Designing a nanobody against an archaeal Rieske domain-containing protein

The target is a Rieske domain-containing protein from Archaea, or possibly one domain of it: MEYGKIWFGEDSESEEEPKRDRTFFERVEHRKYRTPDGDTVKVKITEYEVKILYSNGAVEIISIEKLRVCPECLKEGLLPFTSSHVCPIHGIGTIPYDPDDFYAMEVAFNK

The starting nanobody, numbered sequentially along its chain: DVQLQASGGGSVQAGGSLRLSCVASQNISSFYSMGWYRQVPGSQRERVALIVGENTFYAGSVEGRFTISRDNAKNSIYLQMNNLKPEDSAVYYCRAIGPEIYWGQGTQVTVSS

Predicted structure:
């Protein structure tokens, strides 16, 4: 529970370790978020893209190169992924996605 | 337009200590993440330590030996490196995330056995 002293994901054999070397293409992560109106959104994260599946069956895909994160949405359990430089919900600037920083933010926000 | 200036590298014998500094050209409270990365020639840069808000994170290989800290008044982050080992030898880079990812120039750390 001392997250600030040990990077949680690096101590897990099932997380991130192989992809730093040569196995990046084999990592797939899944997440669930909400929309502001309360719907559940499922997200699949790969090395190349984020795929967002809405409850009505609609799909949105954002390539990793264009992927940005709203930290306030992440903190609130809302869908944090966007291609916009400004969060459409909070009006704050978004940040580029980086898998290690994203994991650190999830831990910091108790996601 | 963001500049990060890393300093404090040098040569030290195993078991020794060094303190790295990274000074930003702007208020570091505007960054969501800052940290230290290192690179040995021929390898990818690897994360050493991150600071996100009030939380700190470390690579397992440096846990208990390295401490990242922040001084907002000086627009700086630091890496205190204790009990240094030859495998800690690398170029160390400061990094920040704001609207973009910003990298400082590296500072060489060399640990001889």
């Amino acid at each position: 529970m001392e997250y600030g002293k040990i990077w949680f994901g690096e101590d897990s054999e099932s997380e991130e370790e192989p992809k730093r070397d040569r196995t990046f293409f084999e990592r797939v992560e899944h997440r669930k978020y909400r929309t502001p109106d309360g719907d559940t959104v499922k997200v699949k994260i790969t090395e190349y893209e984020v795929k967002i599946l809405y409850s009505n069956g609609a799909v949105e895909i954002i390539s990793i190169e264009k992927l940005r994160v709203c930290p306030e949405c992440l903190k609130e359990g809302l869908l944090p992924f966007t291609s916009s430089h400004v969060c459409p919900i909070h009006g704050i600037g978004t940040i580029p996605y980086d898998p290690d920083d994203f994991y650190a933010m999830e831990v910091a926000f108790n996601k | 337009d963001v500049q990060l200036q890393a300093s404090g590298g040098g040569s030290v014998q195993a078991g020794g200590s060094l303190r790295l500094s990274c000074v930003a050209s702007q208020n570091i409270s505007s960054f969501y993440s800052m940290g230290w990365y290192r690179q040995v020639p021929g390898s990818q840069r690897e994360r050493v330590a991150l600071i996100v808000g009030e939380n700190t994170f470390y690579a397992g290989s440096v846990e208990g030996r390295f401490t990242i800290s922040r001084d907002n008044a000086k627009n700086s982050i630091y890496l205190q490196m204790n009990n240094l080992k030859p495998e800690d030898s690398a170029v160390y880079y400061c990094r920040a995330i704001g609207p973009e990812i910003y990298w400082g120039q590296g500072t060489q750390v060399t640990v001889s056995s």

All structures here are computed, and every verdict on binding is a prediction from a modelled interface, not a measurement.

1. N55Q/A59L is predicted to be tolerated, with no clear gain or loss. Both substitutions lie in the binder's CDR2. Glutamine at 55 rests against target A108 as asparagine does, while leucine at 59 gives up alanine's faint touch on target E10. The interface changes little, and the starting design remains the template, the best design so far on which each mutant is built.

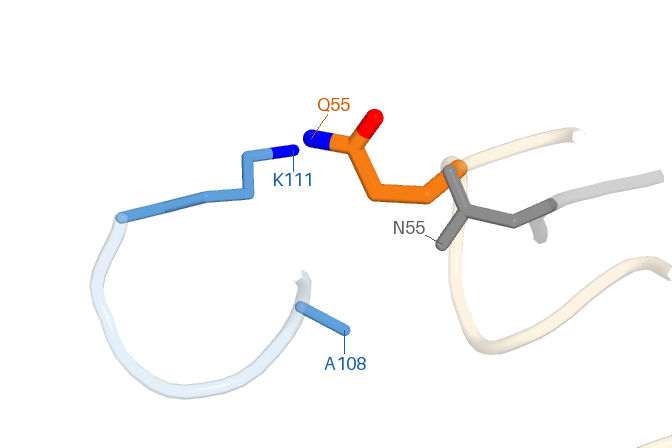
N55Q near target A108 and K111, with the old side chain gray, the new one orange and target residues blue. Each close-up shows one of several predicted models, with close polar atoms joined by dashes; the description keeps to bonds found in a majority of the models.

2. R95T/G98Q is predicted to be very damaging. In the template's CDR3, R95 forms salt bridges with target D98 and D101, and G98 skims the target's T94–P96 loop. The mutant cannot be placed reliably on the target. Threonine is short and uncharged, and glutamine adds a side chain where there was none, so either could be responsible.

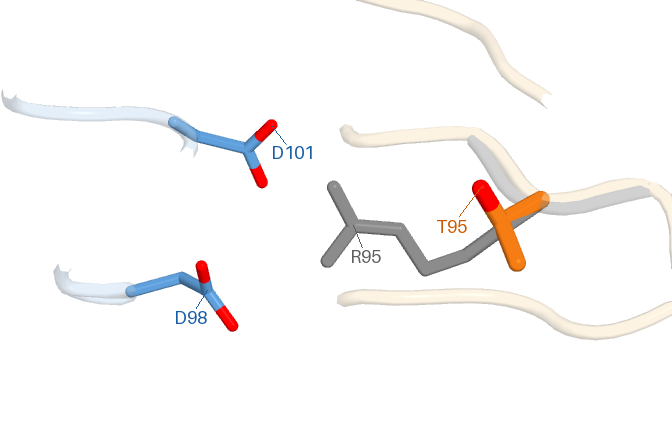
R95T near target D98 and D101, with the mutant laid onto the template's pose.

3. F57W/R95Y comes out far behind in the prediction. The binder's F57, in CDR2, lies against target W7, A104 and V107. Tryptophan enlarges that ring, while tyrosine removes the positive charge facing the target's aspartates. No dependable complex emerges, and the two effects cannot be separated here.

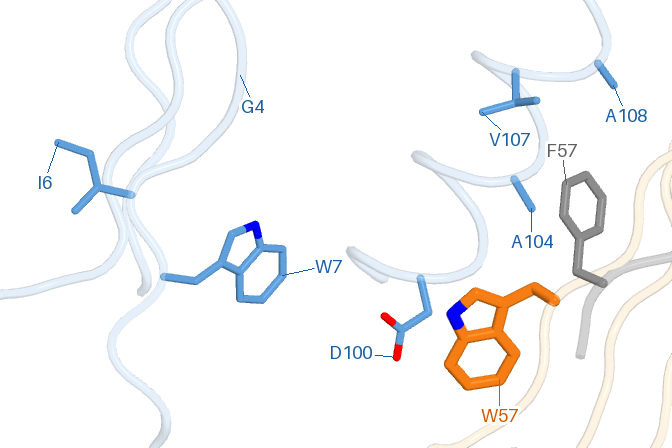
F57W near target W7, A104, V107 and their neighbours.

4. V52L is predicted to be highly advantageous. This CDR2 residue meets A104 and M105 on a target helix both before and after the substitution. With the partners unchanged, the likely explanation is fit: leucine reaches one carbon further and may cover this nonpolar patch more completely. The mutant becomes the template.

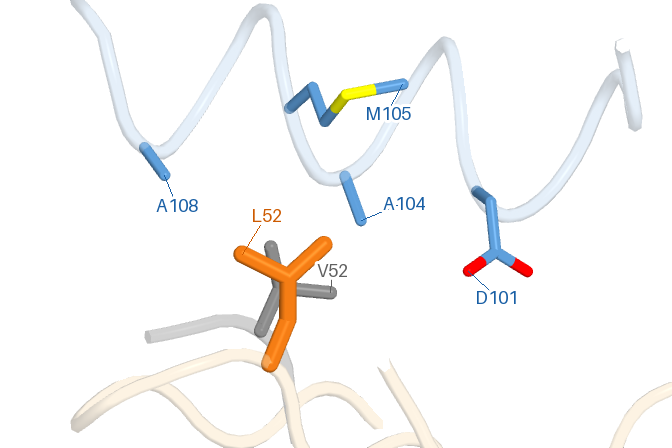
V52L near target D101, A104, M105 and A108.

5. F57W, now alone, is predicted to be severely harmful. In the current template, F57 sits between target K5 and the helix residues A104 and V107. With tryptophan there is no credible binding arrangement, which suggests that the space suits a single ring better than a fused pair. This substitution may have been enough to undo mutant 3.

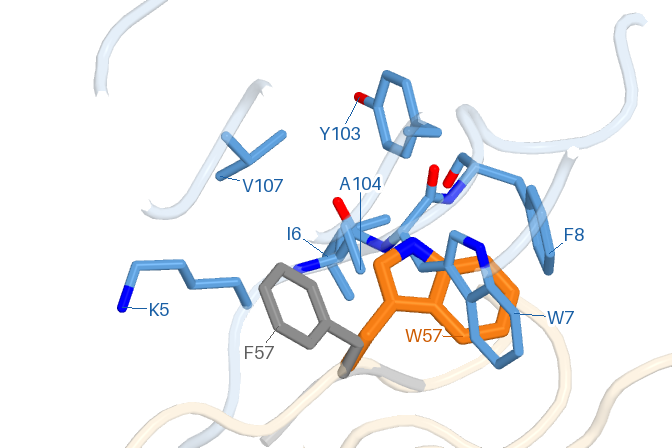
F57W near target K5, W7, A104 and V107, with the mutant laid onto the template's pose.

6. T56S/I97R falls far behind the template in the prediction. The binder's T56, in CDR2, makes a main-chain hydrogen bond with target K5, and its I97, in CDR3, lies against target I95, D98 and D101. The mutant's placement is unresolved. Serine could in principle keep a main-chain bond, so the long, charged arginine is the likelier cause, though this pair does not establish it.

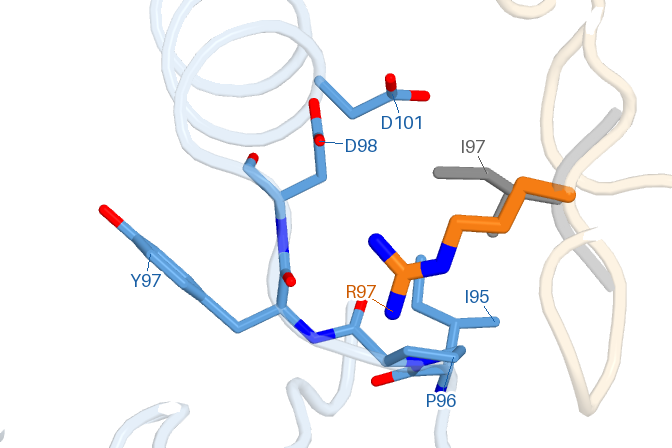
I97R near target I95, D98 and D101, with the mutant laid onto the template's pose.

7. For L50F/F57W, the predicted effect is very damaging. The binder's L50, in CDR2, contacts target W7 and D101, close to the patch that F57 covers. Enlarging both residues leaves no trustworthy model of the complex. Because F57W is so harmful alone, we learn little about phenylalanine at 50.

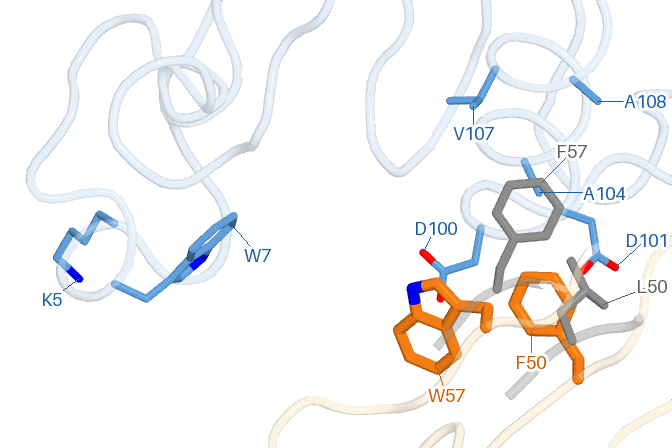
F57W and L50F near target K5, W7, D101, A104 and V107.

8. I101T is predicted to be strongly harmful. The binder's I101, in CDR3, rests on the ring of target P96. Threonine only grazes that ring, and the nanobody shifts on the target. A smaller, more polar side chain probably gives up a hydrophobic contact that helps hold the loop in place.

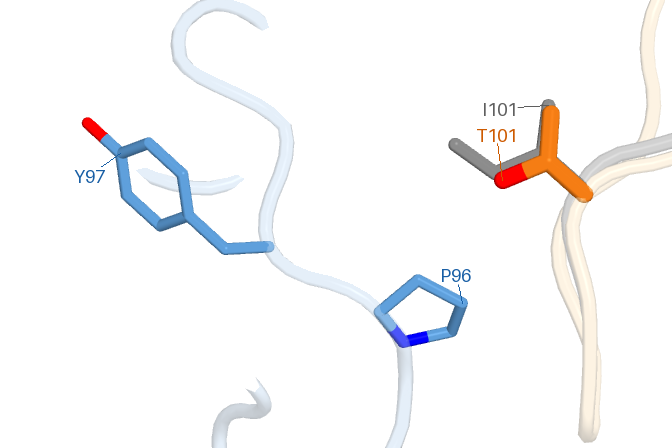
I101T near target P96 and Y97.

9. The prediction puts G98Y far behind. The binder's G98 makes only glancing contact with target T94, I95 and P96, yet with tyrosine the nanobody has no convincing position. So light a contact does not explain the loss. Glycine can adopt backbone angles that other residues resist, and CDR3 may need that freedom.

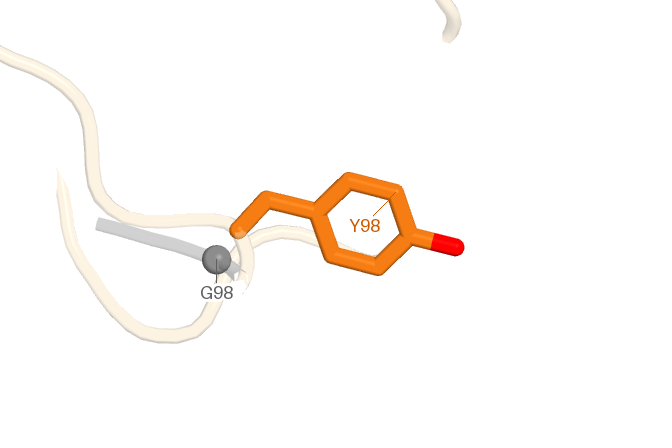
G98Y, with the mutant laid onto the template's pose and no target residue close enough to draw.

10. S33A is predicted to be highly damaging. In CDR1, the binder's S33 hydrogen-bonds to target D101, whereas alanine has no hydroxyl and keeps no stable contact. The nanobody moves: its Y32 gains contacts with target I92 and G93, including a hydrogen bond to the G93 backbone, while its L52 leaves target A104. The serine appears to fix the binder's position against the helix, and the new contacts do not compensate.

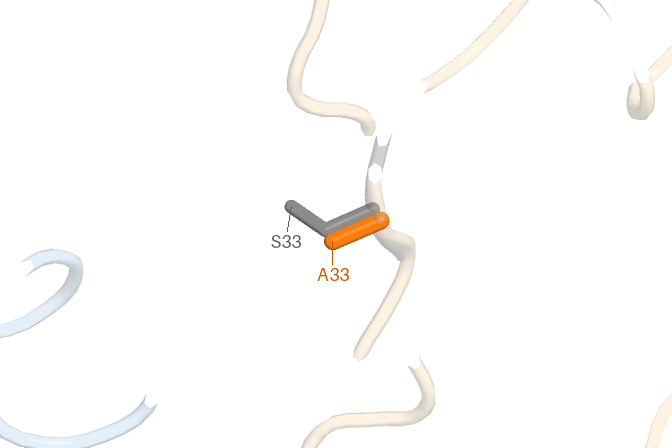
S33A, with the template laid onto the new pose and no target residue close enough to draw.

11. I97K also comes out far behind in the prediction. Lysine might seem a good partner for target D98 and D101, but it replaces an isoleucine that also covers target I95, and no reliable complex results. Together with mutant 6, this suggests that the site wants compact nonpolar packing. Nearby acids do not guarantee a place for a positive charge.

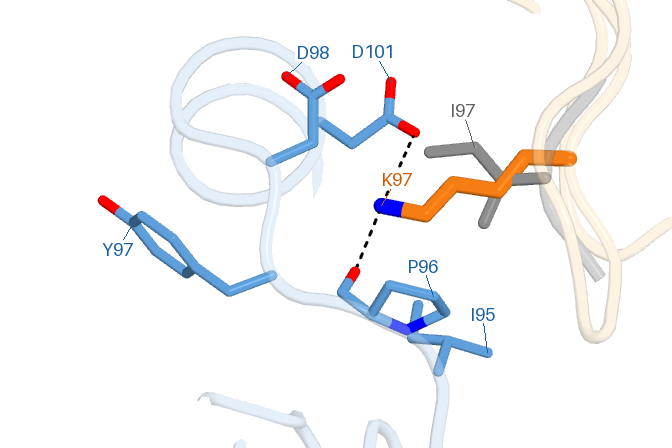
I97K near target I95, P96, Y97, D98 and D101.

12. N55T/E100F is predicted to be harmful, though less so than the preceding mutant. In this template, N55 hydrogen-bonds to target K5 and contacts target A108; threonine loses the bond and only brushes A108. In CDR3, E100 lightly touches target R68, H85 and P96, and phenylalanine keeps just the touch on P96. The lost bond or the lost negative charge near R68 could account for the decline.

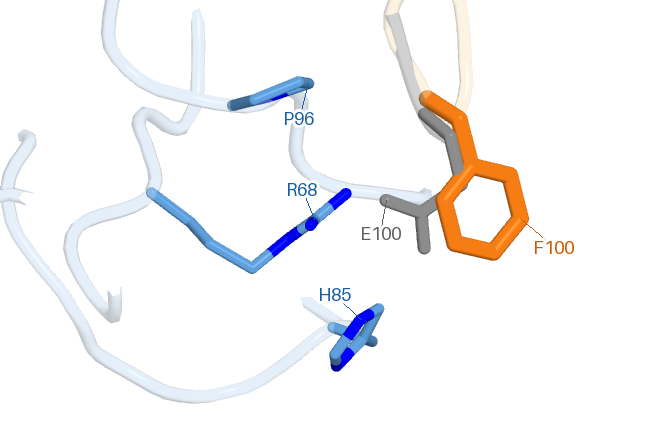
E100F near target R68, H85 and P96.

13. G98D is predicted to be very harmful. Aspartate is much smaller than tyrosine, but it too leaves the complex ill-defined, where glycine skims target T94–P96. Amide, aromatic and acidic replacements have now all fared badly at binder position 98, the first in a double mutant. This points to a need for glycine's flexibility or minimal size.

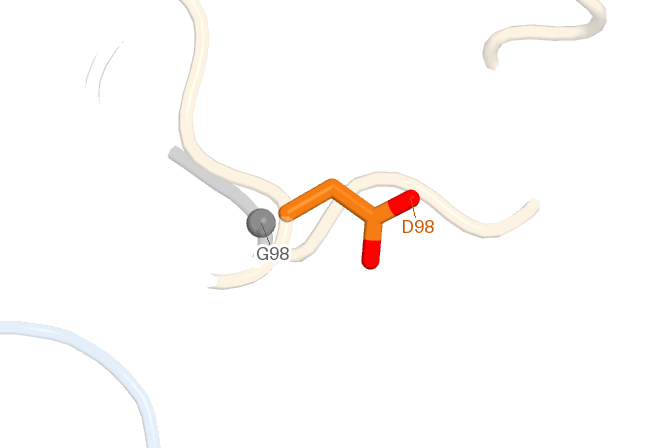
G98D, with the mutant laid onto the template's pose and no target residue close enough to draw.

14. L50W lands far behind in the prediction. Leucine fits against target W7 and D101, while the tryptophan mutant has no dependable fit at all. Crowding is a reasonable inference, and the bulky ring might also disturb the bonds that target D101 makes with binder S33 and R95.

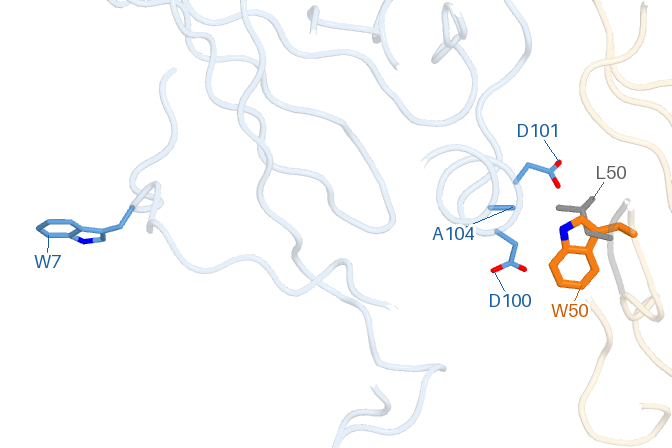
L50W near target W7, D100, D101 and A104.

15. R95K/P99S is predicted to be advantageous. The binder's K95 keeps the salt bridge to target D98 but loses the one to D101. Its S99 retains proline's backbone hydrogen bond to target R68, and its I97 gains contact with target P96. Replacing a rigid proline or shortening the basic side chain may let CDR3 settle better, but neither substitution can take the credit alone. Both are carried into the new template.

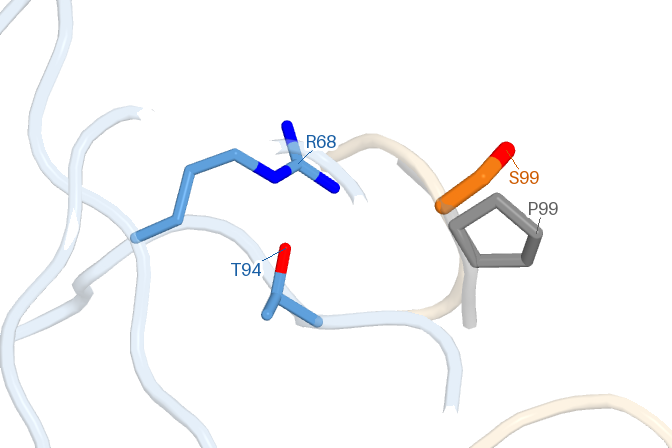
P99S near target R68 and T94.

16. E100Q/I101F is predicted to be severely damaging. Glutamine at binder position 100 loses the light contacts with target R68 and H85, keeping only a touch on P96. Phenylalanine at 101 extends from target P96 to Y97 and D98, while binder I97 loses its contact with D98. The larger ring may displace its neighbour, or the missing charge may matter. Broader contact by one residue need not improve the whole interface, and the template stands.

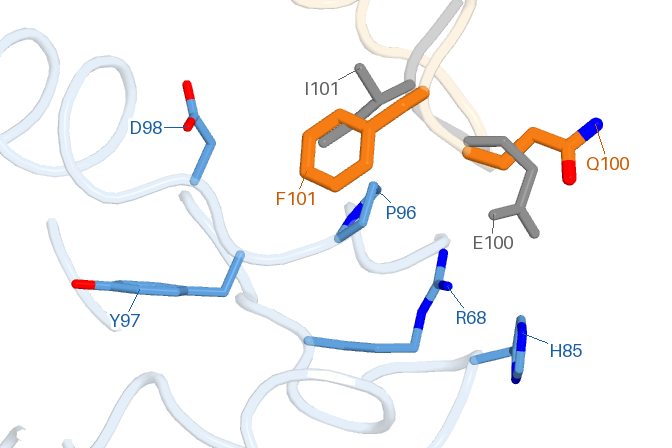
I101F and E100Q near target R68, H85, P96, Y97 and D98.

The best design overall is mutant 15, which carries V52L/R95K/P99S. It comes out far ahead of the start in the prediction, although confidence in its modelled interface is only moderate.

Final sequence: DVQLQASGGGSVQAGGSLRLSCVASQNISSFYSMGWYRQVPGSQRERVALILGENTFYAGSVEGRFTISRDNAKNSIYLQMNNLKPEDSAVYYCKAIGSEIYWGQGTQVTVSS

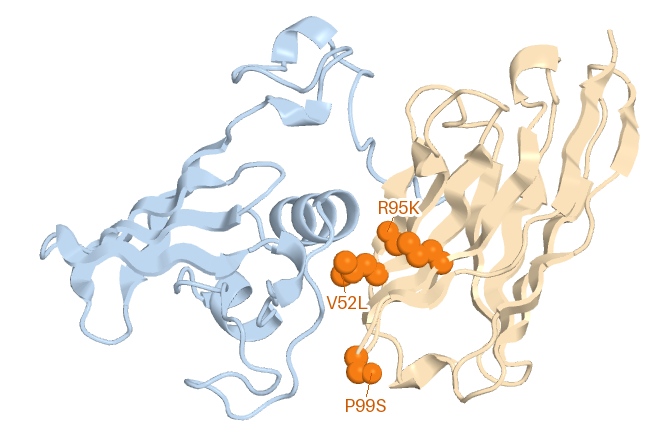
The final complex, with the target pale blue, the binder pale orange and the side chains that differ from the start as orange spheres.

What does this target want from a binder? Around target W7, A104, M105 and V107, the predictions favor closely fitted hydrophobic side chains from CDR2: leucine at 50 and 52, and phenylalanine at 57. Modest growth helps at 52, but tryptophan is best avoided at 50 and 57. Binder T56 and Y58 add main-chain hydrogen bonds to the target's K5–W7 stretch.

At the target's acidic patch, the predictions favor a hydroxyl at binder position 33 for target D101 and a positive charge at 95 for target D98, with lysine at 95 and serine at 99 the best combination tried. The binder's framework residues Y37 and R47 engage target D100 in the model, though neither has been varied.

Along target T94–P96, the predictions favor isoleucine at binder positions 97 and 101 and glycine at 98. They argue against a long basic residue at 97, a small polar one at 101, and the side chains tried at 98. Keeping the binder's E100 is also prudent, although it has only been replaced in double mutants.